# Reading a nanobody interface with a DUF4138 protein

An arginine on one of the target's strands stands out at this site, a positive charge among aromatic rings and near a loop rich in glutamate. The target is a DUF4138 domain-containing protein from Salegentibacter, possibly just one domain of it, and the binder is a 116-residue nanobody.

Target sequence: MKTLCQIFIFTPFFLLGQEVYYSPFTETYPNIYRSEFEKINRRIVFEPNDVTIVTETQHGKDIEILNIRETRYMDDRLIILCQNRSKRKITIALPEEHEELLYIDYYYRSPTTNKKIQLRFHIEEMRLDPDEPIKTGNI

Starting nanobody: QVQLVESGGGLVRTGGSLRLSCAASGSISRRDPFKWYRQAPGLQREWIATIYTSTLTEYASSVEGRFTGSRENEETVYLYLNNLEPEDTAVYYCEVILLRQAEIYWGQGTQVTVSS

Folding the sequences together gives this model.
């Protein structure tokens, strides 16, 4: 029933087909200067019930699957309330610019400090076909 | 390589206005955001604004309503400083983030001095 309510209340366009976003660069915000940057290759896959984040590491791929619990539209942003496999709450937020997505925000609370942490995944490319290889720049 | 050149700084009186410019040389994509920072004497560098597109700019609360960012094209952004006060005195820096390369470039800064 929750899936039908989420679809009926708000239908994000990724419910019309799987969407894959490529992010080569992550900003981390616990500080007001927004100056912490990392070069991290990620793929963010939106599906009707899940958001999957694949992170390339020097030791292989790290895969996080986020089950979508609720979707809200608020302040010109799409807010997706998720849980990961460990039942921790993750919030995904993105601006409502449909033609060109510039970033995806990922919020969690640190398990040790309980502080709210924001990651900003800067988006370089959107793919509508998940099987198509994602090309990266010089790495 | 990318080089950034800031310009437009100077000495103005309280209540005055300036337009800062940042021009990048090199290959910049329309998706590559520009940021403005400032650093006053004895203080940490402070984020001022992030300019994504001609219609999407984020501001620090300390300058929202007084400062306006704009993007002319892929390589050029502006920062309009209005209603300037002595505490706005700082070196203003431009930064560009090259998403494909995951590289960051900074300019050398432009001095803004606001006198009473």
């Amino acid at each position: 029933m929750k899936t039908l309510c989420q679809i009926f209340i708000f239908t994000p366009f990724f419910l019309l087909g799987q969407e894959v976003y490529y992010s080569p660069f992550t900003e981390t915000y616990p500080n007001i200067y927004r100056s912490e940057f990392e070069k991290i290759n990620r793929r963010i896959v939106f599906e009707p019930n899940d958001v999957t984040i694949v992170t390339e590491t020097q030791h292989g791929k790290d895969i996080e699957i986020l089950n979508i619990r609720e979707t809200r539209y608020m302040d010109d942003r799409l807010i997706i309330l998720c849980q990961n496999r460990s039942k921790r709450k993750i919030t995904i937020a993105l601006p409502e610019e449909h033609e060109e997505l510039l970033y995806i925000d990922y919020y969690y609370r640190s398990p040790t400090t309980n502080k709210k942490i924001q990651l900003r995944f800067h988006i370089e490319e959107m793919r509508l076909d998940p099987d198509e290889p994602i090309k990266t720049g010089n790495i | 390589q990318v080089q950034l050149v800031e310009s437009g700084g100077g000495l103005v009186r309280t209540g005055g206005s300036l337009r800062l410019s940042c021009a990048a040389s090199g290959s910049i994509s329309r998706r590559d955001p520009f940021k403005w920072y400032r650093q006053a004497p004895g203080l940490q560098r402070e984020w001022i604004a992030t300019i994504y597109t001609s219609t999407l700019t984020e501001y620090a609360s300390s300058v929202e309503g007084r400062f306006t960012g704009s993007r002319e094209n892929e390589e050029t952004v502006y920062l309009y400083l209005n209603n300037l006060e002595p505490e706005d005195t700082a070196v203003y820096y431009c930064e560009v983030i090259l998403l494909r390369q995951a590289e960051i470039y900074w300019g050398q800064g432009t001095q803004v001095t606001v006198s009473s």

All structures and binding changes here are computed, and none has been checked by experiment. Numbering runs sequentially along each chain, with no antibody scheme.

That arginine is the target's Arg120, which meets the binder's CDR2. CDR1 faces the target's Glu100 and Glu124, while CDR3 lies over its Phe25 and Phe37. Each mutant is made from and compared with the baseline, the best design so far.

## 1. Glu58 to Trp

Q: What does Glu58 to Trp do in the binder's CDR2?

A: Predicted binding is much weaker. Glu58 forms a salt bridge with the target's Arg120 and a hydrogen bond with its Tyr103. A bulky indole probably cannot replace these polar links, and the mutant cannot be placed reliably on the target. The baseline stays.

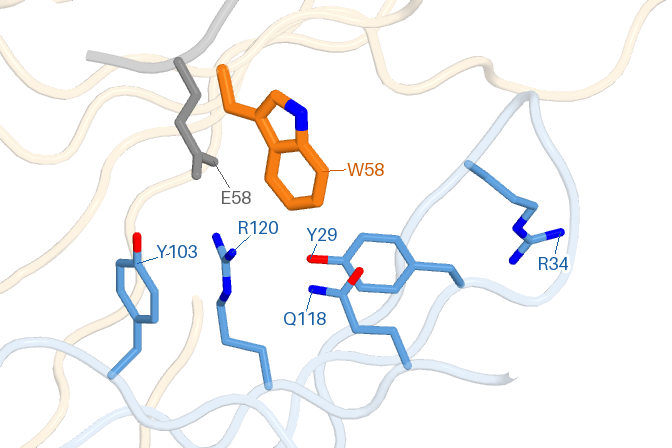
Glu58 to Trp near Tyr103 and Arg120, with the old side chain gray, the new one orange and target residues blue. In every panel, a dashed line is a polar contact in that particular model; a bond that most other predictions lack is treated as absent in the text.

## 2. Tyr52 to Arg

Q: How does Tyr52 to Arg, also in CDR2, fare?

A: It is a far poorer predicted binder, so Tyr stays. The ring rests against the target's Leu102, Tyr103 and His122, and the residue hydrogen-bonds to Arg120. The mutant has no trustworthy placement, plausibly because it removes the ring and sets like charges together.

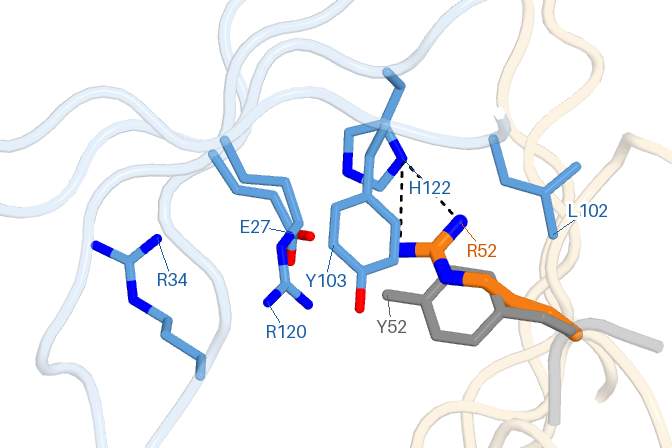
Tyr52 to Arg, with the target's Leu102, Tyr103, Arg120 and His122.

## 3. Leu99 to Lys

Q: What follows from Leu99 to Lys in CDR3?

A: Predicted binding is about the same, and Leu is retained. Leu lies against the target's Phe25 and His122. Lys keeps His122, loses Phe25 and hydrogen-bonds to the backbone of Leu102 and Ile123. The binder's Arg31 gains the target's Leu102 but loses a backbone bond to Glu124. These exchanges seem to cancel.

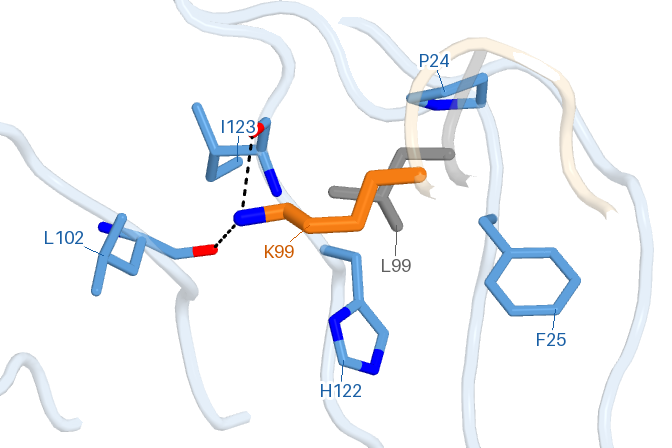
Leu99 to Lys, with the target's Phe25, Leu102, His122 and Ile123.

## 4. Glu58 to Gln

Q: What happens when the binder's Glu58 becomes Gln?

A: The modelled interaction holds roughly steady, and the baseline stands. Gln hydrogen-bonds to the target's Tyr103 and Arg120, while the binder's Arg31 gains contact with Leu102. The salt bridge appears dispensable when a similarly shaped amide reaches the same partners.

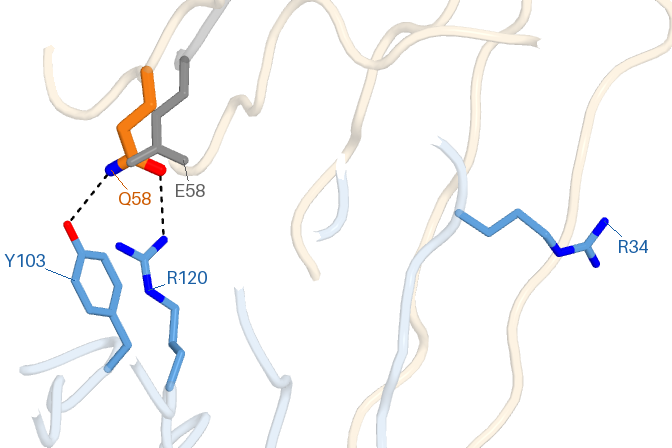
Glu58 to Gln, with the target's Tyr103 and Arg120.

## 5. Ala102 to Glu

Q: What about Ala102 to Glu in the binder's CDR3?

A: Little change in affinity is expected, so Ala remains. Ala touches the target's Phe25 and Lys39. Glu meets Pro24 instead and forms no salt bridge with Lys39, so a nearby opposite charge does not guarantee pairing. Elsewhere, CDR1 gains some packing and the binder's Glu46 leaves the target's Tyr33.

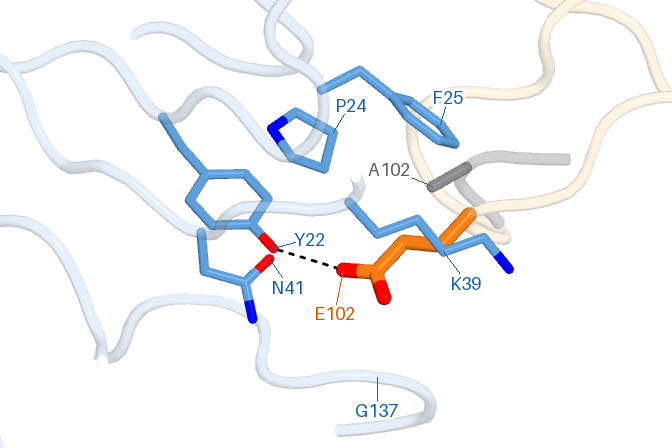
Ala102 to Glu, with the target's Pro24, Phe25 and Lys39.

## 6. Glu58 to Arg

Q: What is the effect of Glu58 to Arg in CDR2?

A: It is expected to hurt and is set aside. No dependable arrangement of the complex emerges. Glu accepts hydrogen bonds, whereas Arg is a donor and would likely repel the target's Arg120.

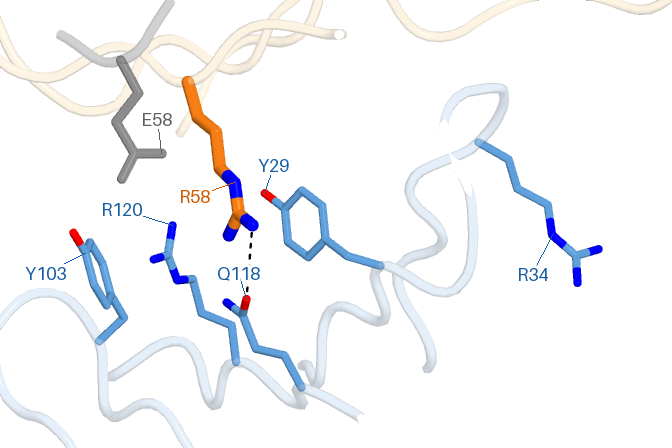
Glu58 to Arg, with the target's Arg34, Tyr103 and Arg120.

## 7. Glu58 to Val

Q: And Glu58 to Val at the same position?

A: The modelled interaction gets much weaker, and Glu stays. Again the binding geometry is uncertain. Val is short and nonpolar, with nothing to offer the target's Tyr103 hydroxyl or Arg120. Together, these mutants suggest that position 58 needs a hydrogen-bond acceptor with the reach of Glu or Gln.

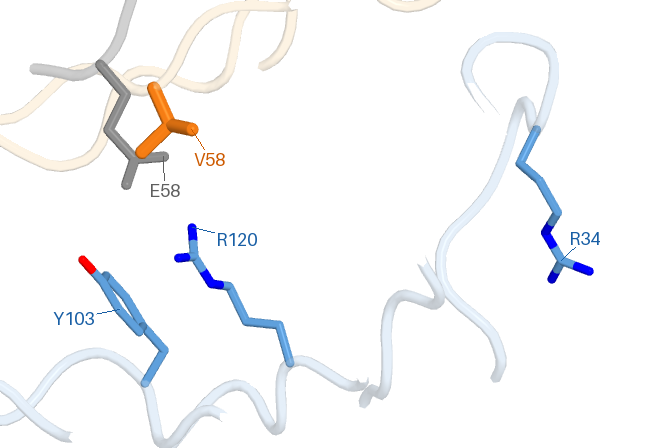
Glu58 to Val, with the target's Tyr103 and Arg120.

## 8. Leu99 to Tyr

Q: How does CDR3 respond to Leu99 to Tyr?

A: Predicted binding is weaker, leaving the baseline unchanged. The mutant cannot be positioned with confidence. Since Leu and the flexible Lys both fit beside the target's His122, a broad, rigid ring may be the wrong shape for that space.

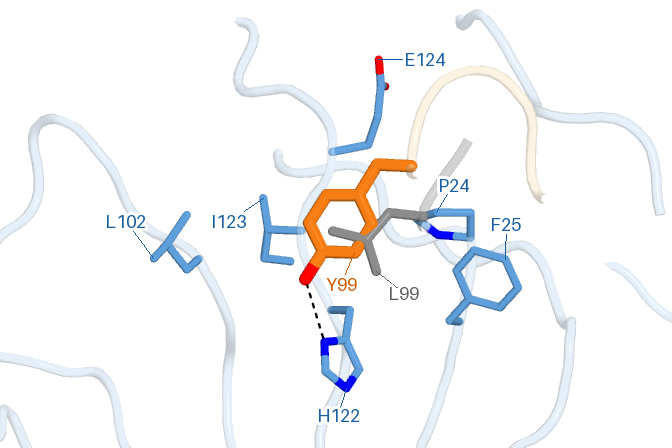
Leu99 to Tyr, with the target's Pro24, Phe25 and His122.

## 9. Leu56 to Phe

Q: What does Leu56 to Phe bring to CDR2?

A: The mutant is a better predicted binder and becomes the baseline. Leu only grazes the target's Glu97, Leu102 and Tyr103. Phe settles against Pro95, Leu102 and Tyr103, and the binder's Glu58 also closes in on Tyr103. The larger ring probably covers a hydrophobic patch that Leu leaves underused.

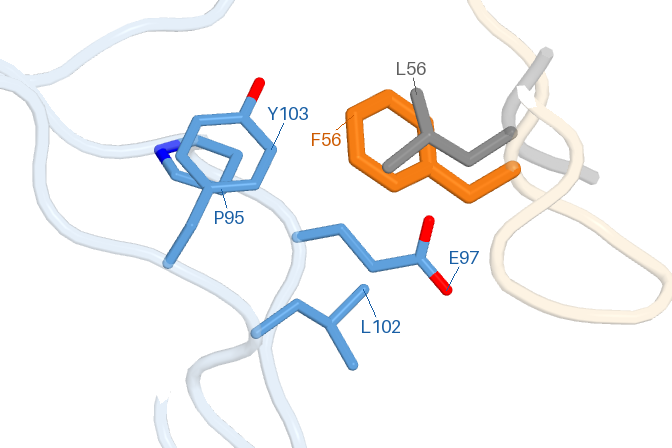
Leu56 to Phe, with the target's Pro95, Leu102 and Tyr103.

## 10. Leu99 to Ile

Q: With Phe56 in place, what does Leu99 to Ile do in CDR3?

A: It is expected to enhance affinity, and Ile joins Phe56 in the baseline. Ile keeps the target's His122 and trades Phe25 for Pro24. In CDR1, Ser29 gains a hydrogen bond and Arg30 a salt bridge to the target's Glu125, while Arg31 reaches Leu102. Moving the side chain's branch point may subtly reseat the binder, so the benefit need not be local.

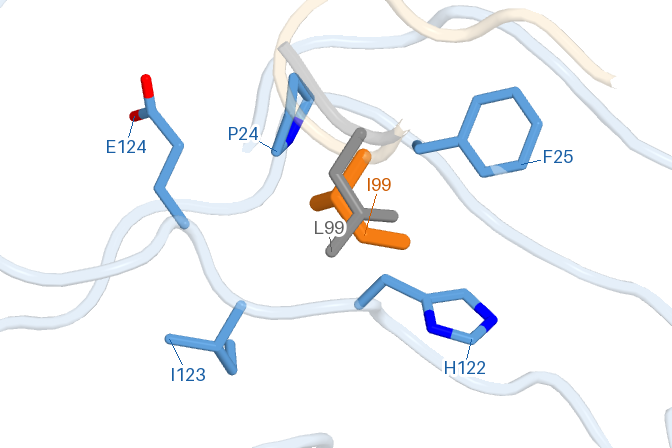
Leu99 to Ile, with the target's Pro24, Phe25 and His122.

## 11. Thr55 to Val

Q: What comes of Thr55 to Val in CDR2?

A: Predicted binding is weaker, so Thr is kept. Thr merely brushes the target's Glu97, and Val makes no lasting contact. The contacts do not explain the loss, though the hydroxyl might suit this polar edge or support the loop.

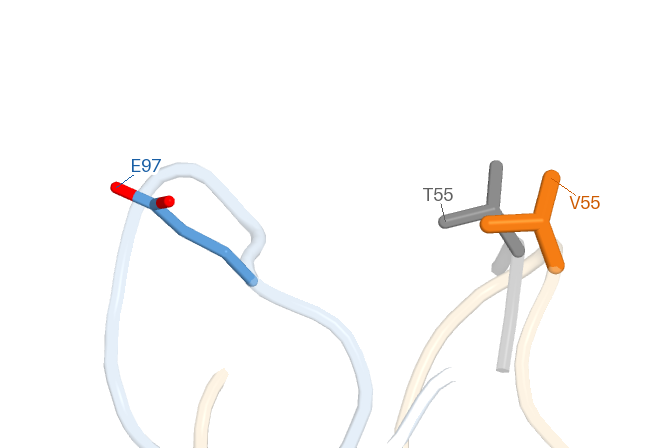
Thr55 to Val, with the target's Glu97.

## 12. Ala102 to Ile

Q: How does the binder fare with Ala102 to Ile in CDR3?

A: The mutation is expected to reduce affinity and is dropped. Ile keeps the target's Phe25 and Lys39 and adds Pro24, while the binder's Phe56 gains His98. Yet CDR1 loses its links to Glu125 and Leu102. Branched bulk here may shift the binder, buying local contact at a distant cost.

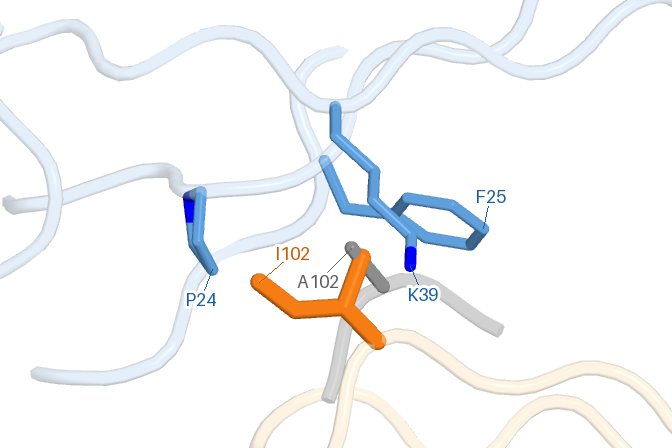
Ala102 to Ile, with the target's Pro24, Phe25 and Lys39.

## 13. Arg31 to Trp

Q: What happens with Arg31 to Trp in CDR1?

A: The modelled interaction gets weaker, and Arg stays. Arg31 forms a salt bridge with the target's Glu100, lies against Leu102 and Glu125, and hydrogen-bonds to the backbone of Leu101, Ile123 and Glu124. Trp only leans on Glu100, and the binder's Ser29 and Arg30 let go of Glu125. An indole apparently cannot replace the charged, multi-donor tip of Arg.

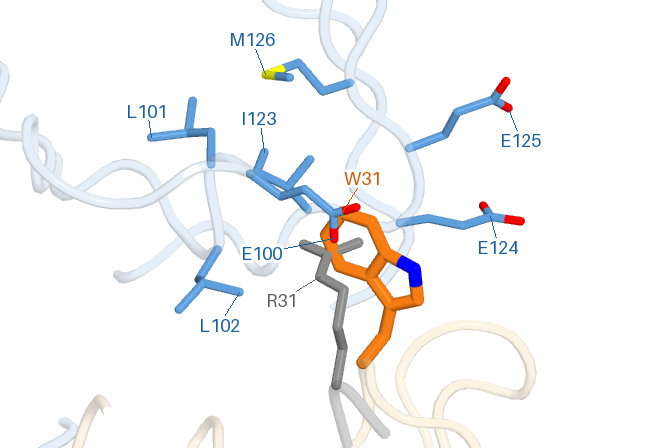
Arg31 to Trp, with the target's Glu100, Leu101, Ile123, Glu124 and Glu125.

## 14. Arg31 to Glu

Q: And if the binder's Arg31 becomes Glu?

A: This is a much poorer predicted binder, with no reliable placement, and the baseline holds. Glu cannot donate hydrogen bonds to backbone carbonyls, and it brings negative charge toward the target's Glu100, Glu124 and Glu125. Repulsion may explain why it fares worse than Trp.

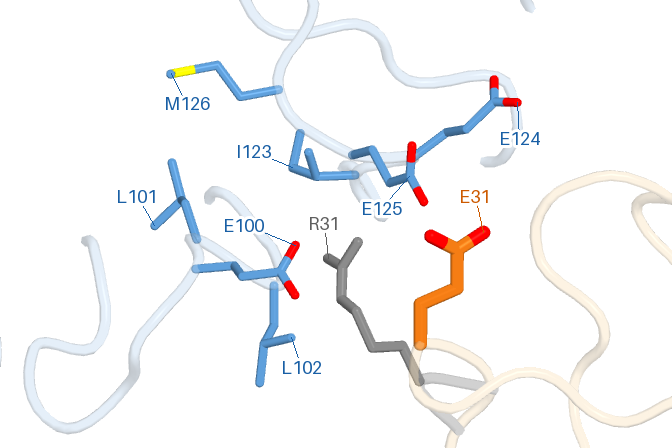
Arg31 to Glu, with the target's Glu100, Glu124 and Glu125.

## 15. Thr50 to Lys

Q: What is the result of Thr50 to Lys in CDR2?

A: It is expected to hurt greatly, so Thr remains. Thr makes only glancing contact with the target's Asn31, and the mutant's position on the target is unresolved. So light a contact cannot explain the loss, but a long cation might crowd the interface or approach the target's Arg120.

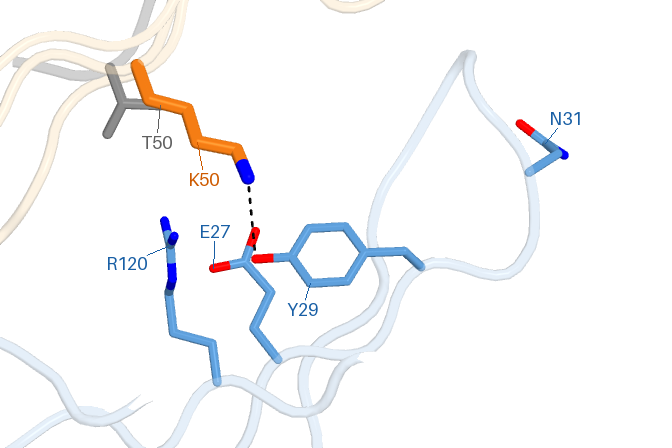
Thr50 to Lys, with the target's Glu27, Asn31 and Arg120.

## 16. Tyr52 to Trp

Q: What does Tyr52 to Trp do in CDR2?

A: Predicted binding is essentially unchanged, and Tyr is retained. Trp keeps the target's Leu102 and Tyr103, adds His122, and lies against Arg120 in place of the hydrogen bond. The binder's Phe56 gains the target's His98, but Ser29 loses Glu125 and Thr53 loses Leu102. Given the Arg mutant, an aromatic ring seems to matter more than the hydroxyl.

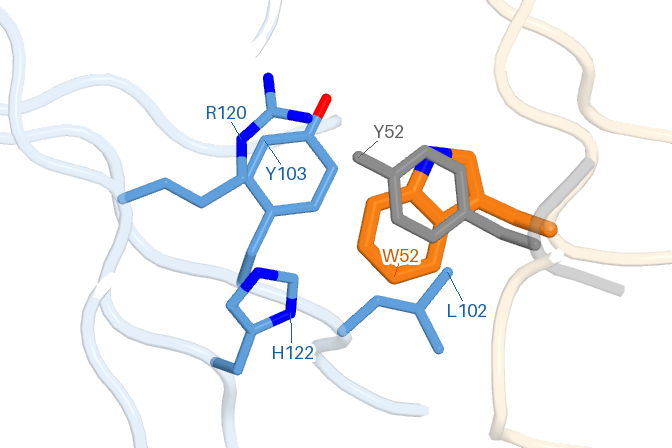
Tyr52 to Trp, with the target's Leu102, Tyr103, Arg120 and His122.

## 17. Lys35 to Asp

Q: How does Lys35 to Asp in CDR1 turn out?

A: It is expected to reduce affinity sharply, and Lys stays. Lys35 forms a salt bridge with the target's Glu27 and a hydrogen bond with its Ser35. The mutant yields no credible complex, probably because Asp is too short and faces Glu27 with a like charge.

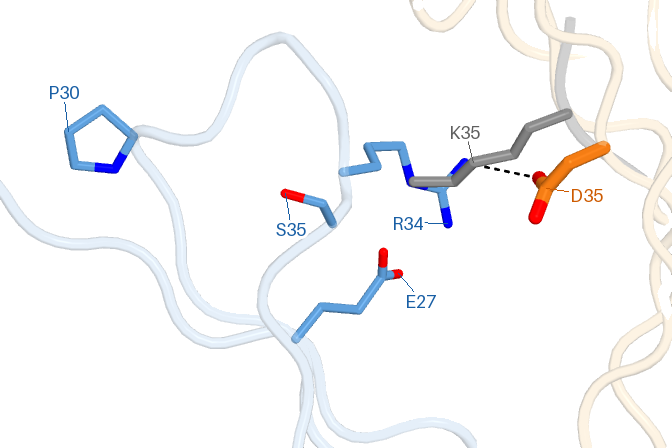
Lys35 to Asp, with the target's Glu27 and Ser35.

## What this target wants

The best design carries Leu56 to Phe and Leu99 to Ile. It is a far better predicted binder than the start, although its modelled interface is only moderately certain.

Final nanobody: QVQLVESGGGLVRTGGSLRLSCAASGSISRRDPFKWYRQAPGLQREWIATIYTSTFTEYASSVEGRFTGSRENEETVYLYLNNLEPEDTAVYYCEVILIRQAEIYWGQGTQVTVSS

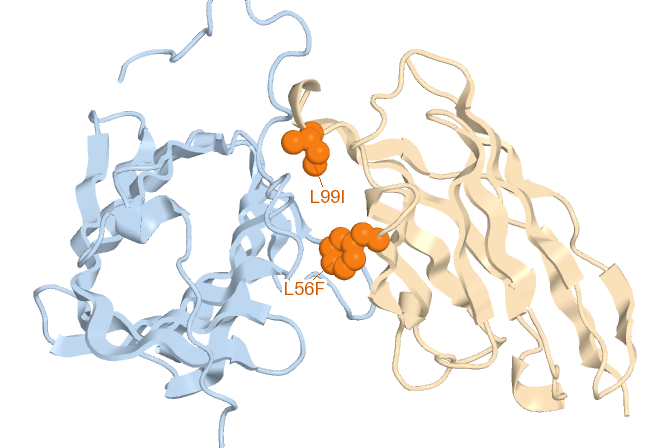
The final complex, with the target pale blue, the binder pale orange and the side chains that differ from the start as orange spheres.

The predictions favor positive charge in CDR1: Arg31 for the target's Glu100 and the nearby backbone, and Lys35 for its Glu27. In CDR2 they favor Tyr or Trp at 52 and Phe at 56 over the target's Leu102 and Tyr103, with Glu or Gln at 58 facing Arg120. In CDR3 they favor Ile at 99, beside the target's Pro24 and His122, and offer no reason to enlarge Ala102.

Other binder contacts go untested by mutation. These include Ile97 and Ile104 on the target's Phe25 and Phe37, Arg100 with its Glu124, and the framework's Tyr37, Gln44 and Trp47 along its loop from Asn31 to Ser35.

On the binder, the predictions argue against acids at 31 or 35, Trp at 31, positive charge at 50, 52 or 58, Trp or Val at 58, Tyr at 99 and Ile at 102. They also favor keeping Thr50 and Thr55, however little those residues seem to touch the target.